# Minibinder variants against a mycobacteriophage gene 61 protein

The target was gene 61 protein from a Mycobacterium phage.

Target sequence: MRRVLITGSRVWKDRTTVWDALADELHRSPYGLVVVHGGARGADDIADRWAWGMRQEGFNVTPELHRADWEWHGKKAGVLRNIEMVRAGADVCLAFPLGRSVGTRHCMREAQKAGIPVINFGDKP

Starting binder and first template: LAAALAKLKTLLEPEAAGTPEFLEANKEFNRAWAEWLDENEGPDSLELAPPSKDDEFDAMTEEELQAIIAQ

The two are predicted to dock like this:
Amino acid sequence: MRRVLITGSRVWKDRTTVWDALADELHRSPYGLVVVHGGARGADDIADRWAWGMRQEGFNVTPELHRADWEWHGKKAGVLRNIEMVRAGADVCLAFPLGRSVGTRHCMREAQKAGIPVINFGDKP
Amino acid sequence: LAAALAKLKTLLEPEAAGTPEFLEANKEFNRAWAEWLDENEGPDSLELAPPSKDDEFDAMTEEELQAIIAQ
Repeated sequence: MRRVLITGSRVWKDRTTVWDALADELHRSPYGLVVVHGGARGADDIADRWAWGMRQEGFNVTPELHRADWEWHGKKAGVLRNIEMVRAGADVCLAFPLGRSVGTRHCMREAQKAGIPVINFGDKP
Repeated sequence: LAAALAKLKTLLEPEAAGTPEFLEANKEFNRAWAEWLDENEGPDSLELAPPSKDDEFDAMTEEELQAIIAQ
């Protein structure tokens, strides 16, 4: 199965951009798609809803959630969650940053360091 | 929405995913579904709740991020 890592702004609102990017990835994968995300608001939530909706209708799409543990790791939780998602592996990273989106851009850098292609659908640096 | 979903569901076989027909049907369904949600789920534009920790992580400065990593 193809693994797609989602990262993006917590205020991303444009569902169509996220969903069409995911449709393109499912089109590349005859045996299904895993949608890997961090459970944040915005881009992650939009991707998660698509994954569950497609799955409910019988398509081979699986959401994979990696929540940050803010209670246990404090301020480091987001950084550690991003590293965990990248270490779990992905075939591509779809990124949806707006403005600074520092958490999003951290995930993008970690993916790039790991050799995962990053496609940026949002604001350029 | 129902028509777009019905069309997409005719293409459930795994081999269909790689066809132009599937991609077109999937994007048509995506548009119809997004439009339905815009009409049937209210706007979330007036949220007054404090930002979550994950919101703060995304909104911080690069200097703040580097300080966290250095710890």

All structures and changes in binding were computed, not measured in the laboratory.

## Mutant 1

With L37→I + S45→A + E47→L + A49→R in place, the binder was predicted to bind better. In its central loop, R49 formed a salt bridge with target D45 and hydrogen bonds to the backbone of target G39 and A40, while L47 lay against target K13. Binder I37 made only light contact and A45 none that lasted. The new loop contacts plausibly helped, although no mutation was tested alone. This mutant became the template.

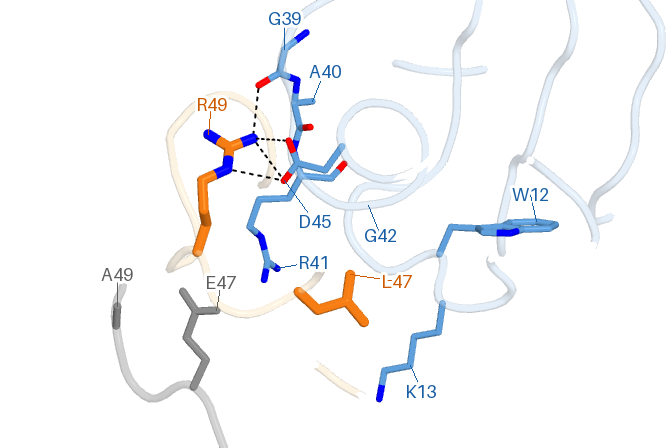
A49→R + E47→L near target K13, G39, A40, R41 and D45, with old side chains gray (overlaid on the new pose), new ones orange and target residues blue. Only one of the repeated predictions is pictured each time, with dashes for its possible hydrogen bonds; the description keeps to bonds found in a majority of the models.

## Mutant 2

The modelled interface after P51→R + M60→I was about as stable as before. Binder I60 preserved methionine's hydrophobic contact with target V102. Binder R51 put a like charge beside target R41, where proline had rested, without evident net cost. The template was retained.

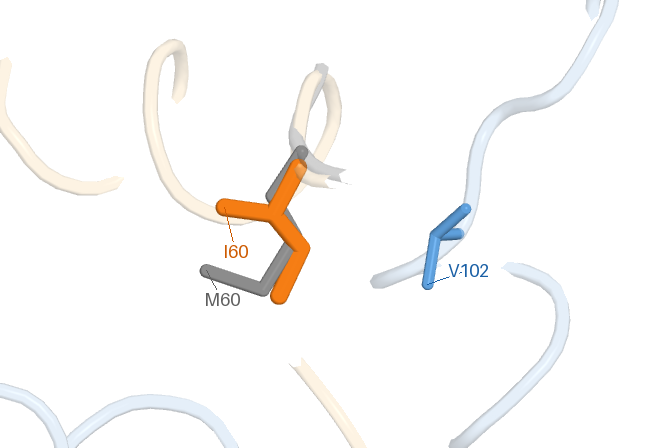
M60→I beside target V102.

## Mutant 3

With F22→V + D44→Y + R49→Y + P51→K introduced, predicted affinity fell sharply. In helix 2, the smaller V22 met target H27 instead of L26 and F59. Both new tyrosines hydrogen-bonded to target D45, but the salt bridge to it was gone. Lost hydrophobic packing at binder position 22 may have contributed. The mutant was discarded.

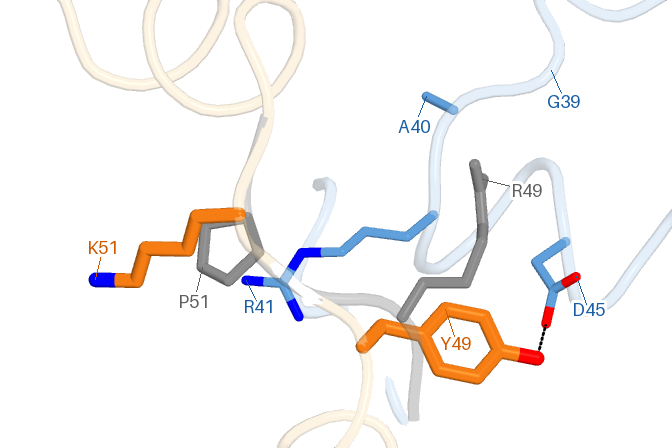
R49→Y + P51→K near target G39, A40, R41 and D45.

## Mutant 4

Relative to the template, K9→R + N26→L + R49→A + K53→P made the computed interaction neither clearly stronger nor weaker. Binder R9 kept the salt bridge to target E57, P53 stayed against target W70, and L26 gained contact with target M54. Binder A49 gave up arginine's polar network, suggesting that it was dispensable or compensated for. The template stood.

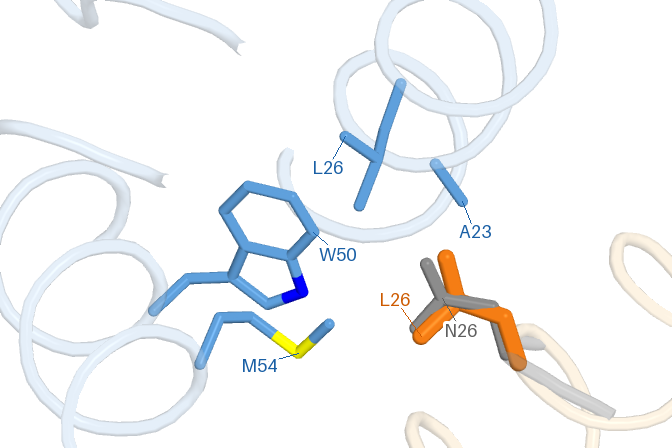
N26→L among target A23, L26, W50 and M54.

## Mutant 5

With L8→M + I37→L + L47→Q + E62→M in place, the binder was expected to bind far worse. In helix 4, M62 lost the salt bridge to target R109. Binder M8 kept its partners, L37 sat closer to target R15, W19 and R49, and Q47 added a hydrogen bond to target R41. These mixed changes did not single out a cause, and none was kept.

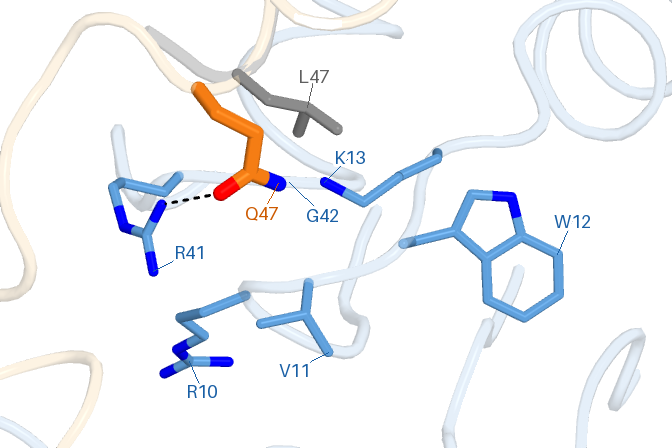
L47→Q near target V11, K13 and R41.

## Mutant 6

The predicted interface after K27→H + D58→L was far less stable. In helix 3, D58 had paired with target R10 and hydrogen-bonded along target S101 to T104, a polar site that leucine's side chain could not satisfy. Binder H27 also traded a salt bridge to target D24 for a hydrogen bond. Losing the aspartate seemed the likelier cause. The template was unchanged.

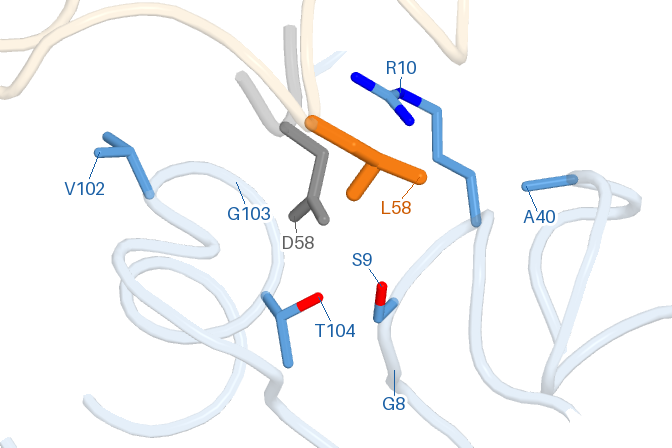
D58→L beside target R10, V102, G103 and T104.

## Mutant 7

With L46→A introduced, computed affinity rose. This loop leucine had touched target R15, I46 and R49, whereas alanine touched only I46. Binder I37 now settled against target R15 and R49, so trimming the loop residue may have made room for helix 2. This mutant became the template.

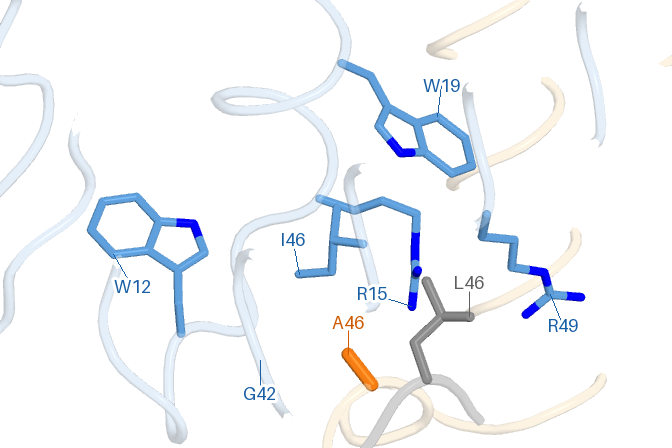
L46→A near target R15, W19, I46 and R49.

## Mutant 8

Relative to the template, I68→V left the predicted interaction about as strong. Valine in helix 4 still reached target K75 and K76, suggesting that isoleucine's extra carbon added little. The mutation was not carried forward.

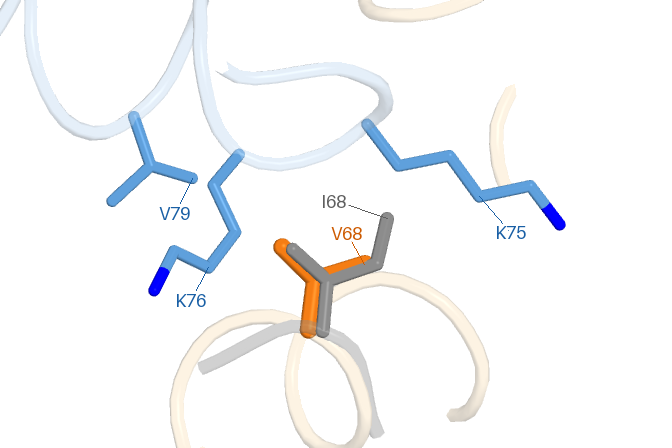
I68→V beside target K75, K76 and V79.

## Mutant 9

With E21→A + N26→L + A46→D + K53→P in place, the binder was predicted to bind about equally well. Binder D46 formed salt bridges with target R15 and R49, and L26 added packing against target W50 and M54. Binder A21 stayed off the interface and P53 still met target W70. The lost hydrogen bond between binder N30 and target D20 may have partly offset the gains. The template was retained.

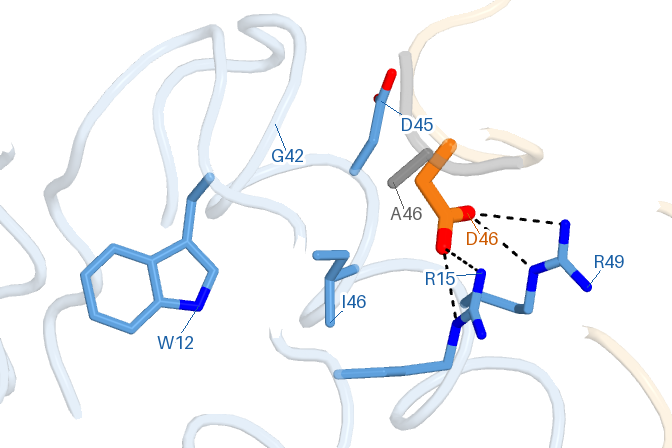
A46→D near target R15, I46 and R49.

## Mutant 10

The modelled interface after K9→R + T19→S + I37→L + L47→P was much less stable. The first three mutations preserved their contacts. Binder P47, however, lost the packing against target V11 and K13 and the backbone hydrogen bond to target R41. Proline, being rigid and lacking an amide hydrogen, may have distorted the loop. The mutant was set aside.

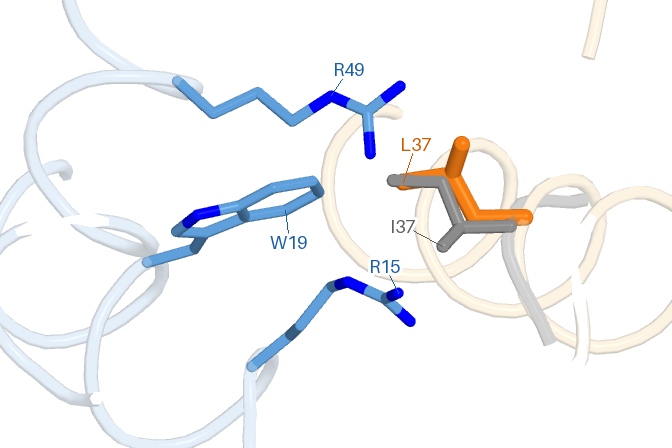
I37→L beside target R15, W19 and R49.

## Mutant 11

With L12→R + I37→L + L47→A + E56→D introduced, predicted affinity dropped steeply. Binder A47 only grazed target K13 and R41, L37 lost target R49, R12 lost target G58, and D56 remained out of contact. Like mutants 5 and 10, this one both removed binder L47 and restored L37, so either could have been responsible. The template stood.

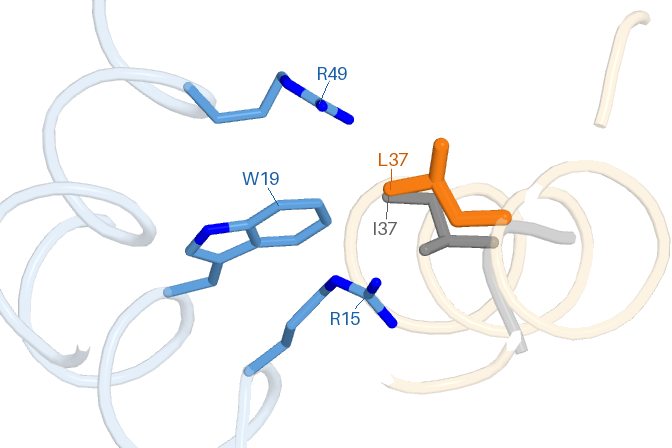
I37→L with target R15, W19 and R49.

## Mutant 12

Relative to the template, F22→Y + P43→W + D54→Q + F57→K made the computed interaction far weaker. The binder could not be placed reliably, so its new contacts were unknown. Binder D54 had formed salt bridges with target R10 and R81, and F57 had lain against target W70 and V79. Removing that charge and aromatic ring plausibly hurt. The mutant was discarded.

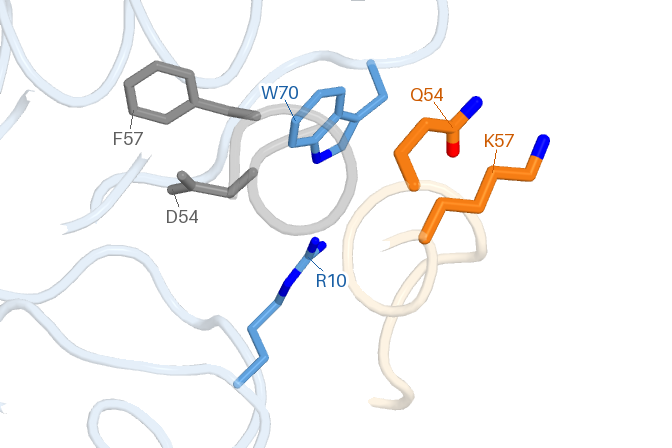
F57→K + D54→Q near target R10 and W70, with the old binder overlaid on the new pose.

## Mutant 13

With L23→Y + P43→Y + D58→W + I68→D in place, the binder was expected to bind much worse. Binder W58 touched target R10, G103 and T104 but made none of aspartate's polar bonds, a likely contributor. Binder D68 scarcely reached target K75 and K76 despite their opposite charge, Y23 moved onto target D24, and Y43 found no stable partner. Nothing was carried forward.

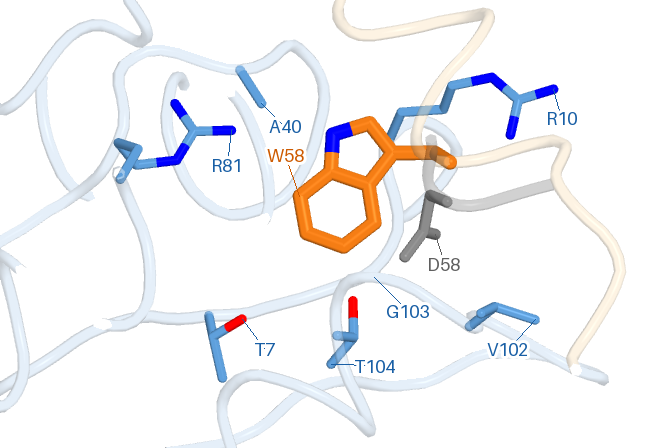
D58→W near target R10, R81, G103 and T104.

## Mutant 14

The predicted interface after A45→G + I68→V was less stable. Binder V68 kept its contacts and had been neutral alone, which implicated G45. Alanine there had only brushed target R15, but the neighboring binder A46 and L47 now lost target I46 and V11, respectively. Glycine may have loosened the loop. The template was retained.

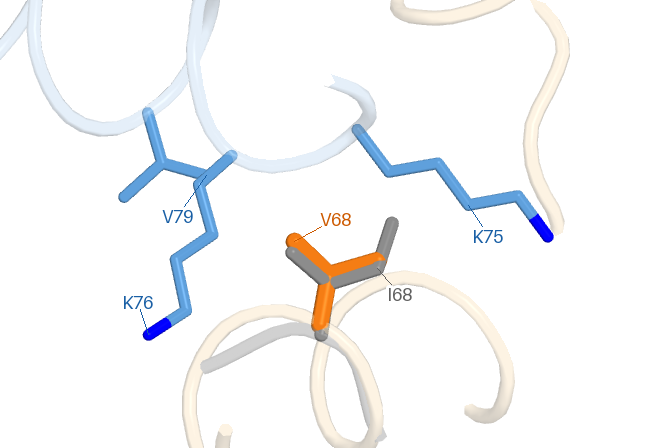
I68→V with target K75, K76 and V79.

## Mutant 15

With L12→R + A17→Y introduced, computed affinity rose slightly. In the loop after helix 1, Y17 kept the backbone hydrogen bond to target H27, spread over target L26, Y31, G32 and F59, and bonded to the backbone of target N60. Binder R12 retained target F59 but lost G58. The added aromatic surface was the likelier benefit, though it was not tested alone. This mutant became the template.

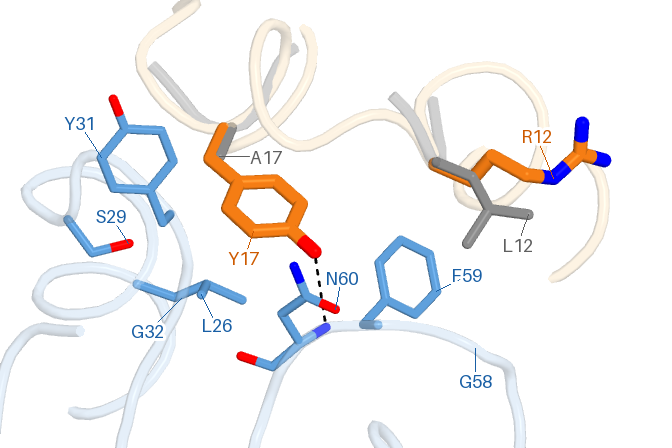
A17→Y + L12→R near target L26, Y31, F59 and N60.

## Mutant 16

Relative to the template, D58→T made the predicted interaction far weaker. Threonine still hydrogen-bonded to target R10 and, through its backbone, V102, but lost the salt bridge and the bonds to target S101, G103 and T104. This single mutation suggested that the site needed a carboxylate, with a hydroxyl being insufficient. The aspartate was kept.

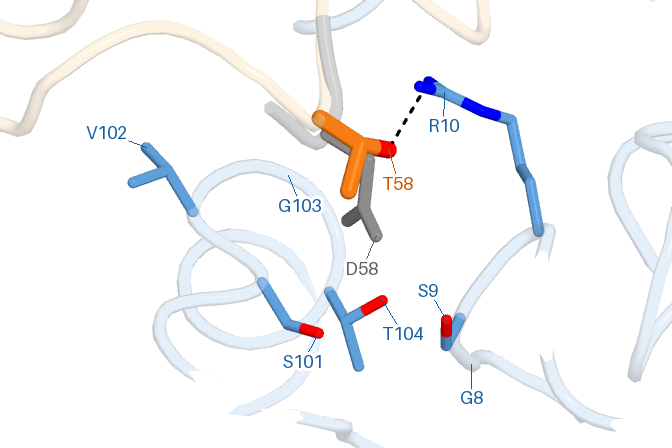
D58→T beside target R10 and S101 to T104.

## Mutant 17

With R12→W + P43→W in place, the binder was predicted to bind worse. Binder W12 only skimmed target F59. In the loop, W43 reached target R15, W19 and I46, while binder I37 lost target R15, W19 and R49. The bulky ring may have displaced helix 2 from that patch. The template stood.

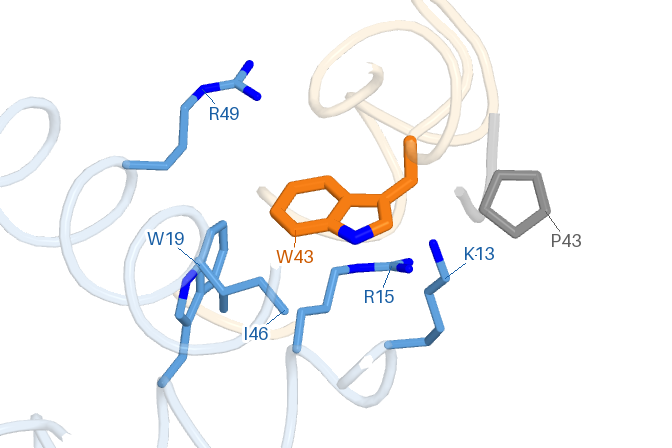
P43→W near target R15, W19 and I46, with the old binder overlaid on the new pose.

## Mutant 18

The modelled interface after E41→D + D58→L + M60→W + T61→F was far less stable. The binder shifted, with L58 leaving the target R10 site to join F61 against target W70. The shorter binder D41 lost the salt bridge to target R49, and W60 lost target V102. The result fitted the earlier losses of binder D58, although the other mutations may have contributed. The mutant was discarded.

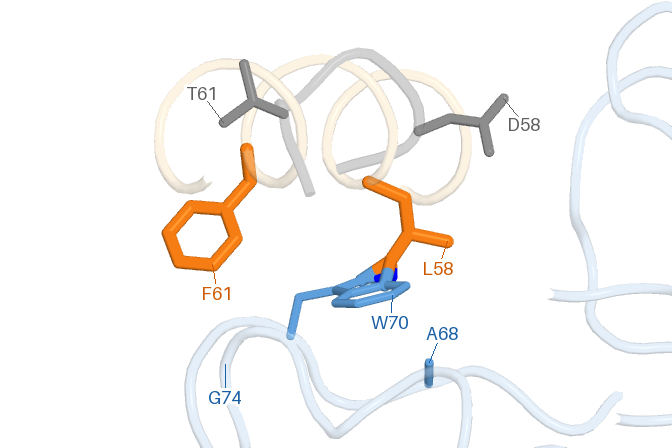
D58→L + T61→F near target A68, W70 and G74, with the old binder overlaid on the new pose.

## Final design and target preferences

Mutant 15 was the best design overall, with a confidently modelled interface and far better predicted binding than the start. It carried L12→R + A17→Y + L37→I + S45→A + L46→A + E47→L + A49→R.

Final sequence: LAAALAKLKTLREPEAYGTPEFLEANKEFNRAWAEWIDENEGPDAALLRPPSKDDEFDAMTEEELQAIIAQ

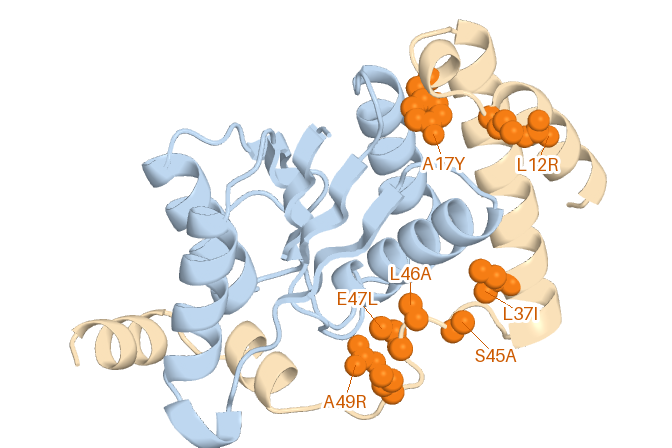
The final complex, with the target pale blue, the binder pale orange and side chains differing from the start as orange spheres.

The predictions most clearly favored aspartate at binder position 58, linking target R10 to target S101 through T104. Evidence from combined mutations also supported an acidic binder D54 facing target arginines, and aromatic binder F22 and F57 on hydrophobic patches. Binder Y17 accompanied a small gain. Binder N30 and W33 engaged target W19 and W50 but were never varied.

Around the binder's central loop, the predictions favored I37 together with L47, and alanine over leucine at position 46. Binder R49 made extensive polar contacts but appeared replaceable. The changes to avoid were replacing binder D58 and, less certainly, placing glycine at position 45 or a bulky aromatic residue at position 43.